User: What surface does this 80-residue minibinder cover on the streptococcal regulatory protein Spx?

Target: MLSFLNQVEAAYEKGADAVAILASYKSFKDVVKSKGQERQIVRDFEAVSGYSTYRVVKAARDKGKGVIRFGN

Starting binder: SREEEHHRVIERIRAAIERGDSREVERLIAEYVRKFGGGDFESPYVKNLMVALRIAFRKQGIHMSPEEIEAYVRRAVANN

Modelled complex:
């Protein structure tokens, strides 16, 4: 469950594998059970951390494989 | 509404961390765990908050392991 958010953190700080990001996101969705709960958790995370889960997932989907790295 | 209350608590947590108000951070964490996590440290809400807090504290120069942030959150609830 925590794996997805740790992958988002990694994407901003050191790089994270696109396949691992997407796999962890799938597992995260299985744990949270509803889109409403997912949105609240993601929104809380983004508000406190400043990292966007949406940008990370989109980048991973767009790239398909390889390393996703933000944080210029 | 509950969604507005959710937002208000989260924004207060972020702001308290940024200004270094440790007592307020702990009070708000306890409020969040009780209202939105059901008092359950295994709740997805609480687990995800722990990750976010670790990142936010690190941005302020405070480094905590996953175990340390969990202990901190548990202590905040216990003390408030």
């Amino acid at each position: 469950m925590l794996s997805f958010l740790n992958q988002v953190e990694a994407a901003y700080e050191k790089g994270a594998d696109a396949v691992a990001i997407l796999a962890s996101y799938k597992s995260f969705k299985d744990v949270v059970k509803s889109k409403g709960q997912e949105r609240q958790i993601v929104r809380d995370f983004e508000a406190v951390s400043g990292y966007s889960t949406y940008r990370v997932v989109k980048a991973a989907r767009d790239k398909g494989k390889g390393v996703i790295r933000f944080g210029n | 509404s509950r969604e507005e209350e959710h937002h208000r608590v989260i924004e207060r947590i972020r702001a308290a961390i940024e200004r270094g108000d440790s007592r307020e951070v702990e009070r708000l964490i306890a409020e969040y765990v009780r209202k939105f996590g059901g008092g359950d440290f295994e709740s997805p809400y609480v687990k995800n908050l722990m990750v976010a807090l670790r990142i936010a504290f690190r941005k302020q120069g405070i480094h905590m392991s996953p175990e340390e942030i969990e202990a901190y959150v548990r202590r905040a609830v216990a003390n408030n």

Advisor: It covers a mostly helical surface, where the target's nonpolar L2, L5, I41, F45 and V48 lie beside charged E9, E13, R43 and D44. All structures and binding outcomes here are computational estimates, and none has been measured.

User: Does substituting Y45E and A52Q in the binder impair binding?

Advisor: Yes, predicted binding is impaired, so the start remains the baseline, the best design so far. In binder helix 3, Y45 lies against target Q37, Q40 and I41, and A52 against target F45 and V48. The variant cannot be placed reliably. Both new side chains may be too polar here, but their effects cannot be separated.

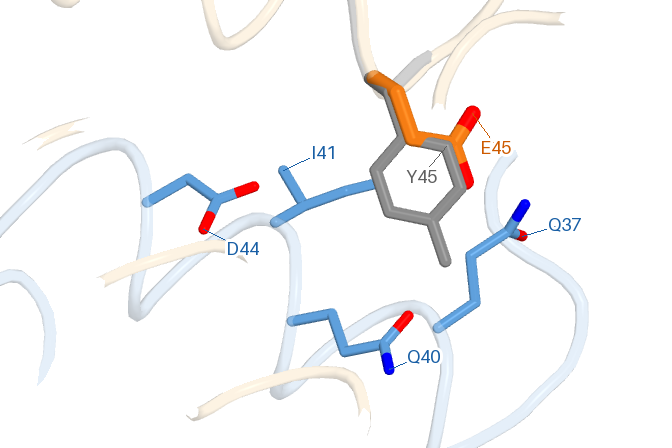
Y45E is overlaid on the baseline pose near target Q37, Q40 and I41, with the old side chain gray, the new orange and target residues blue. Dashes in these pictures mark polar contacts in a single prediction; only those that persist from model to model count as bonds in the text.

User: True or false: Y32K with K59I would outperform the baseline.

Advisor: False, they are predicted to roughly tie, and the baseline stays. In helix 2, K32 replaces tyrosine's hydrogen bond and packing to target D44 with a salt bridge. In helix 3, I59 loses lysine's hydrogen bond to the target S49 backbone and its contact with target Y51. Gains and losses may cancel.

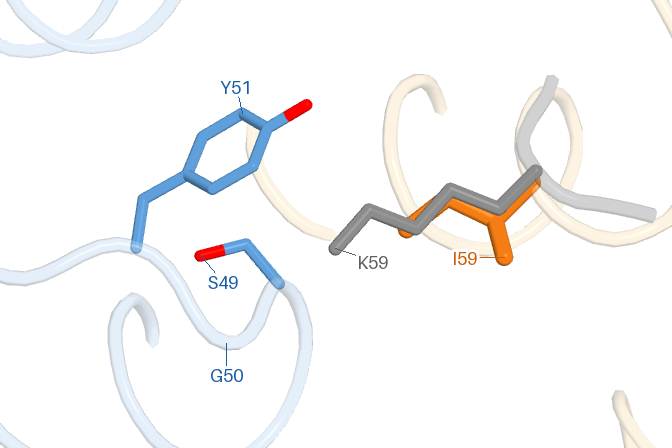
K59I is shown beside target S49, G50 and Y51.

User: What is the expected outcome of N48M?

Advisor: Probably much improved binding, making this the baseline. In helix 3, M48 keeps asparagine's contacts with target L5 and I41 and adds D44 and F45. A longer, flexible, nonpolar side chain likely fills this largely hydrophobic patch better than an amide.

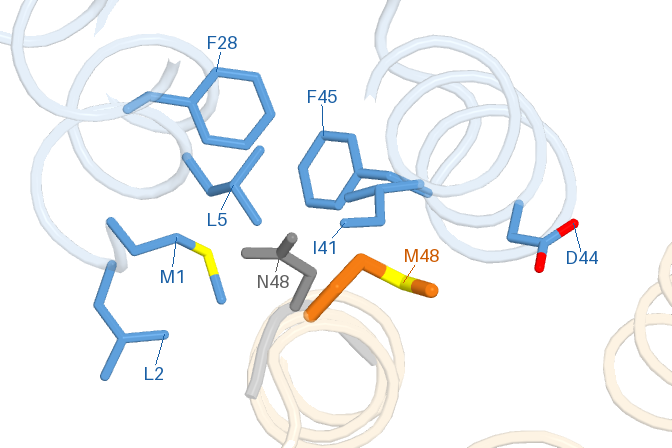
N48M is shown among target L5, I41, D44 and F45.

User: Is K59N a gain or a loss?

Advisor: A predicted loss, so it is dropped. The shorter asparagine only grazes target S49, giving up the backbone hydrogen bond and target Y51. Reach may matter, although K59I loses the same contacts without a net cost when paired with Y32K.

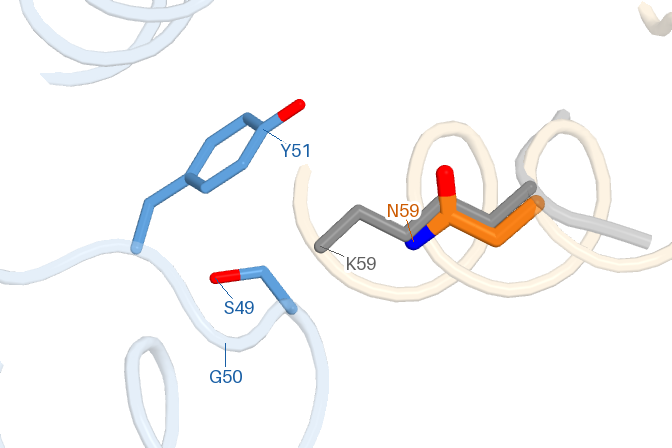
K59N is shown beside target S49, G50 and Y51.

User: What do A52S and R54K do to affinity?

Advisor: They sharply reduce predicted affinity, and neither is kept. The binder sits differently, with S52 making no stable target contact. Nearby K54 retains arginine's salt bridge to target E9 and adds target L2, L5 and N6, so extra contacts alone do not signal a better design.

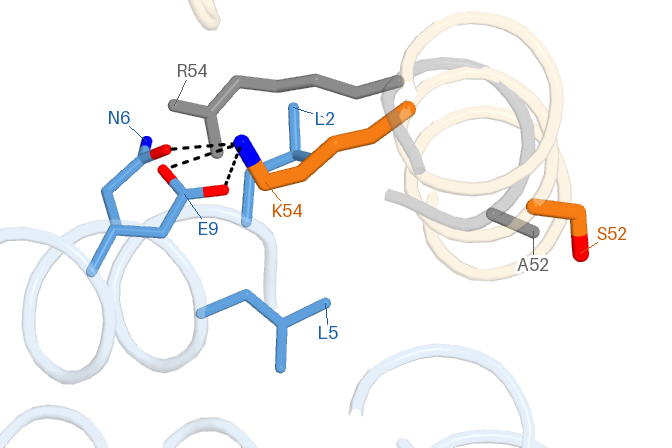
R54K and A52S are shown with target L2, L5, N6 and E9, the old binder overlaid on the new pose.

User: Does A56Y impair binding?

Advisor: Yes, modelled binding is badly impaired, so A56 stays. Both side chains touch target V48 from helix 3, but binder I10 now loses target D44 and V48, and binder Y32 loses its hydrogen bond to D44. The bulky ring may push neighboring helices out of position.

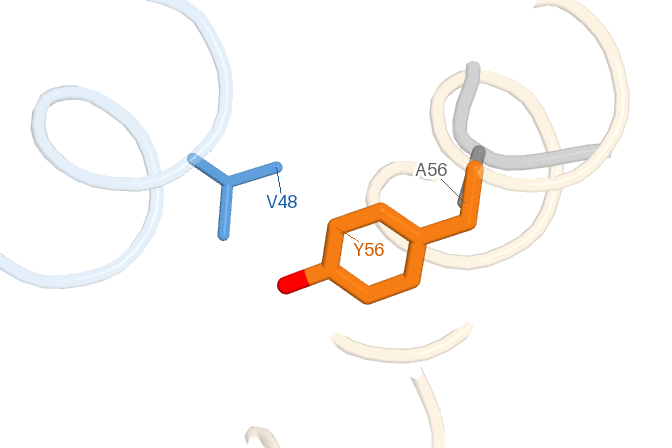
A56Y is shown at target V48, the old binder overlaid on the new pose.

User: True or false: M48Y with K59W would outperform the baseline.

Advisor: False, it is predicted to fall far short and is discarded. No dependable binding arrangement emerges. A rigid ring may not fit where methionine meets target L5, I41, D44 and F45, but the tryptophan could also be responsible.

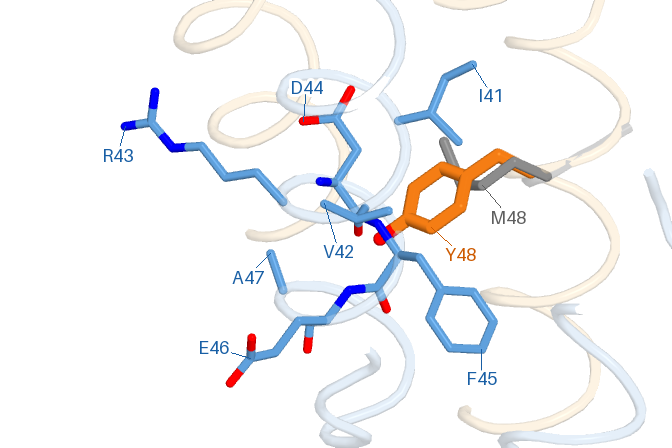
M48Y is overlaid on the baseline pose near target I41, D44 and F45.

User: What outcome is expected from P44I with K59R?

Advisor: Probably improved binding, and both join the baseline. In helix 3, I44 keeps proline's contact with target I41 and adds target M1. R59 preserves the hydrogen bond to the target S49 backbone, though not the Y51 contact. Added nonpolar packing may help, but neither substitution is tested alone.

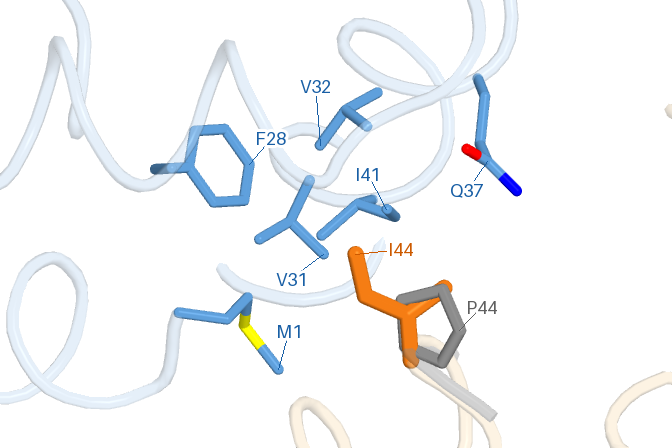
P44I is shown near target M1, Q37 and I41.

User: Is E3A with I10Y a gain or a loss?

Advisor: A large predicted loss, leaving the baseline unchanged. In helix 1, E3 only brushes target Q40, whereas I10 rests on target D44, A47 and V48. Crowding by tyrosine is plausible, but the variant's placement is too uncertain to tell.

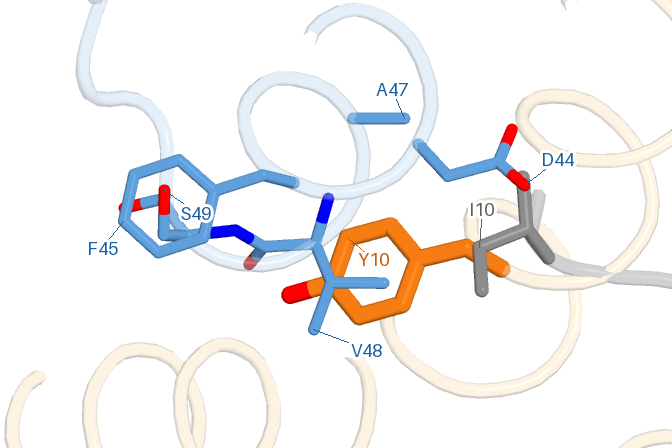
I10Y is overlaid on the baseline pose near target D44, A47 and V48.

User: What do I10L and I44P do to affinity?

Advisor: They greatly reduce computed affinity and are dropped. L10 keeps target D44 and V48 but loses A47, while P44 keeps target M1 but loses I41. Thinner packing at either site could contribute, as could proline's restricted backbone.

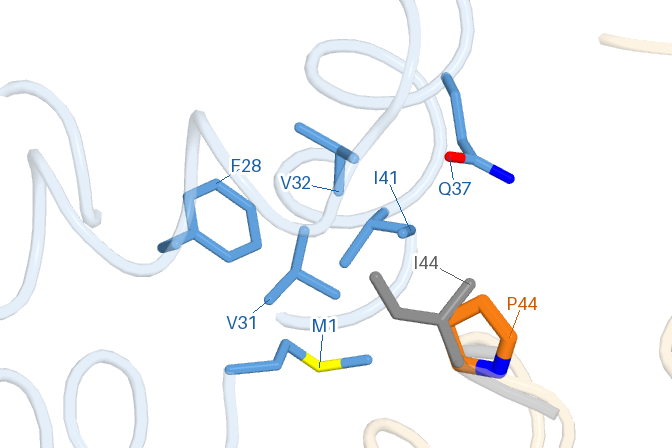
I44P is shown near target M1, Q37 and I41.

User: Does A52S alone impair binding?

Advisor: Yes, predicted binding is severely impaired, so alanine stays. Serine still touches target F45 and V48, while binder V51 loses F45. The likely cost is burying a hydroxyl against nonpolar side chains without a hydrogen-bond partner.

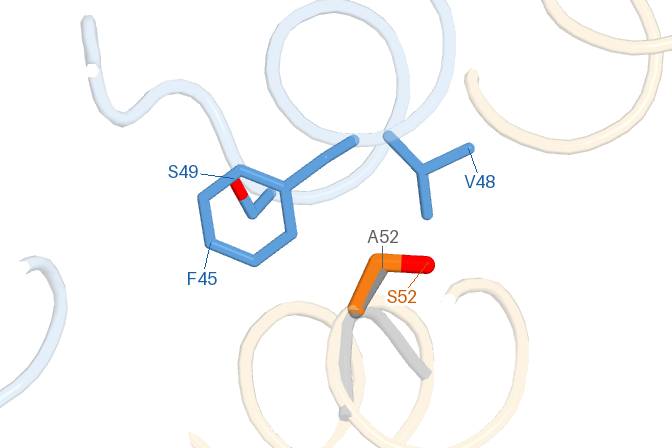
A52S is shown beside target F45, V48 and S49.

User: True or false: R14A with A52V would outperform the baseline.

Advisor: False, it is expected to do far worse, and neither is kept. In helix 1, A14 rests on target V48, which arginine only skimmed. V52 still meets target F45 and V48, but binder I10 loses V48 and binder Y32 loses its hydrogen bond to target D44. Branched valine may be too large, though this step does not isolate it.

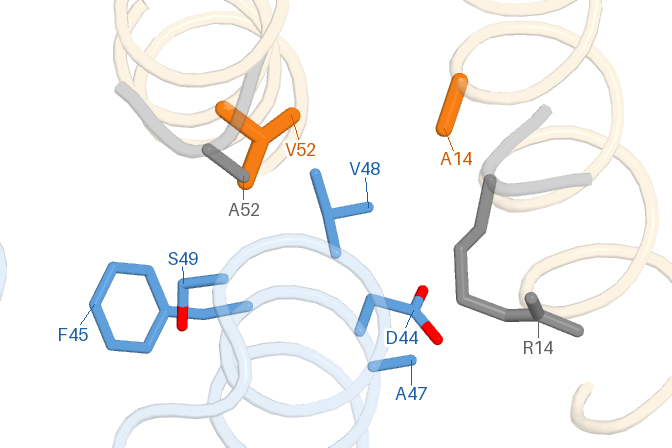
A52V and R14A are shown with target F45, A47 and V48.

User: What is the expected outcome of I10A with V51I?

Advisor: Probably improved binding, and both enter the baseline. A10 retains only target D44, while helix 3's I51 keeps target L2 and trades F45 for L5. Binder E4 gains a salt bridge to target R43, and binder R14 a hydrogen bond to the target A47 backbone, although binder R54 loses target E9 and binder I44 loses target M1. Alanine may let helix 1 settle, or isoleucine may suit the leucines better.

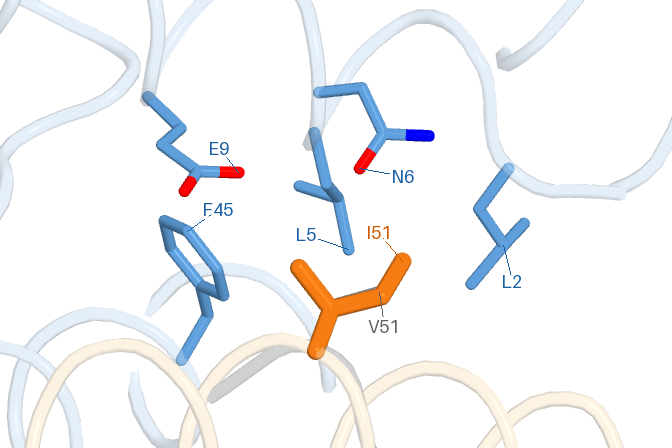
V51I is shown near target L2, L5 and F45.

User: Is H6T with R14W a gain or a loss?

Advisor: Seemingly neither: the prediction is a wash, and the baseline holds. In helix 1, T6 gives up histidine's hydrogen bonds to target Q40 and D44. W14 loses the bond to target A47 but spreads over V48, S49 and G50, perhaps compensating.

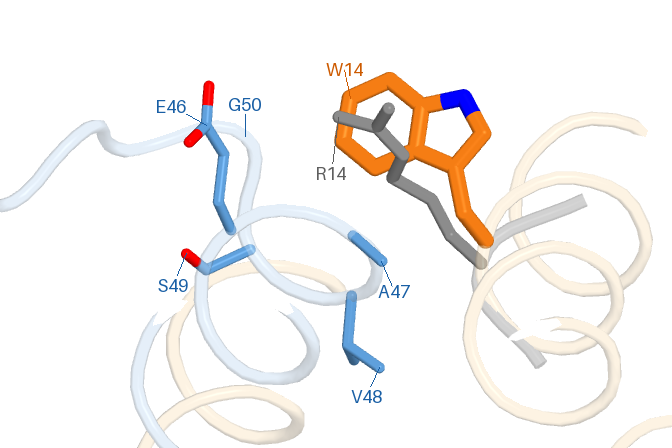
R14W is shown beside target V48, S49 and G50.

User: What do I51K and L53Y do to affinity?

Advisor: They reduce predicted affinity steeply and are rejected. K51 leaves target L2, hydrogen-bonds to N6 and forms a salt bridge with E9, while binder position 53 hardly reaches target V48 either way. Binder H6 and Y32 lose their hydrogen bonds to target D44. Placing a charge beside target L5 and F45 may cost more than the new bonds repay.

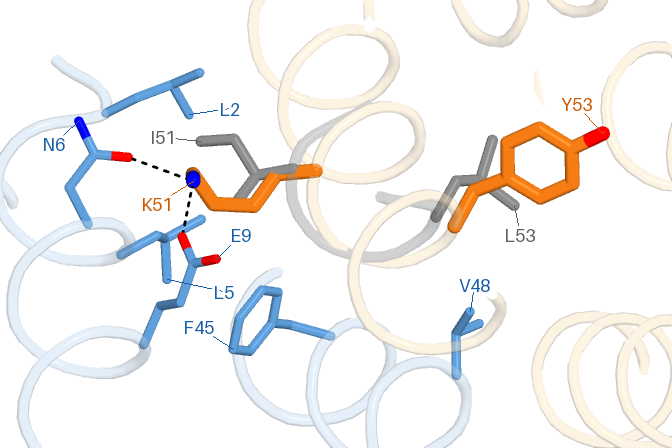
I51K and L53Y are shown with target L5, N6, E9, F45 and V48.

User: Does A52F with R59V impair binding?

Advisor: Yes, modelled binding is heavily impaired, and the baseline stands. No trustworthy placement is found. Phenylalanine probably overfills alanine's space against target F45 and V48, and valine's side chain cannot hydrogen-bond to target S49. Either could matter.

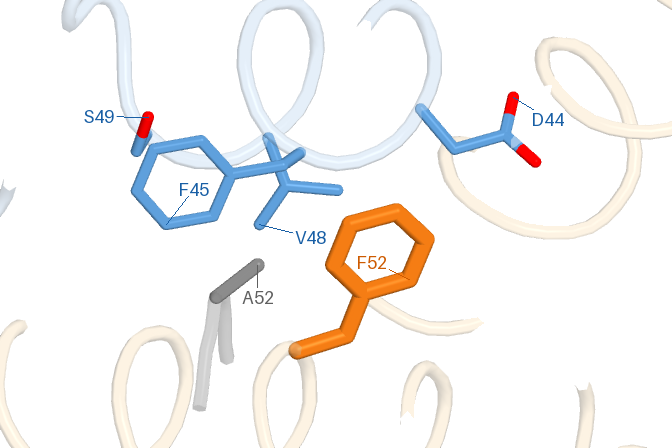
A52F is shown near target D44, F45, V48 and S49.

User: Which design ranks best overall?

Advisor: The one carrying I10A, P44I, N48M, V51I and K59R. Its interface is confidently modelled, and it is predicted to bind far better than the start.

Final binder: SREEEHHRVAERIRAAIERGDSREVERLIAEYVRKFGGGDFESIYVKMLMIALRIAFRRQGIHMSPEEIEAYVRRAVANN

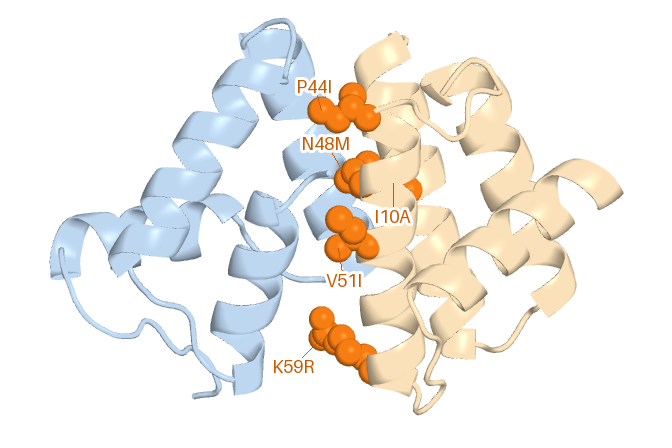
The final complex shows the target in pale blue and the binder in pale orange, with side chains differing from the start as orange spheres.

User: What does this target want from a binder?

Advisor: The predictions favor a closely fitting nonpolar face on helix 3. The clearest evidence supports methionine at binder position 48, against target L5, I41 and F45, and small alanines at binder positions 52 and 56, against target V48. Isoleucines at 44 and 51, alanine at 10 and arginine at 59 are favored too, but only as parts of paired substitutions.

Around that core, the favored design keeps polar partners: binder H6 and Y32 for target D44, binder Y45 for target Q40, binder E4 and H7 for target R43, and binder R58 for target E9 and E13. Long hydrogen-bond donors at binder positions 14 and 59 reach the target backbone.

The predictions disfavor serine at 52, tyrosine at 56 and asparagine at 59. Less directly, paired steps argue against larger side chains at 52, tyrosine at 10 or 48, glutamate at 45 and lysine at 51.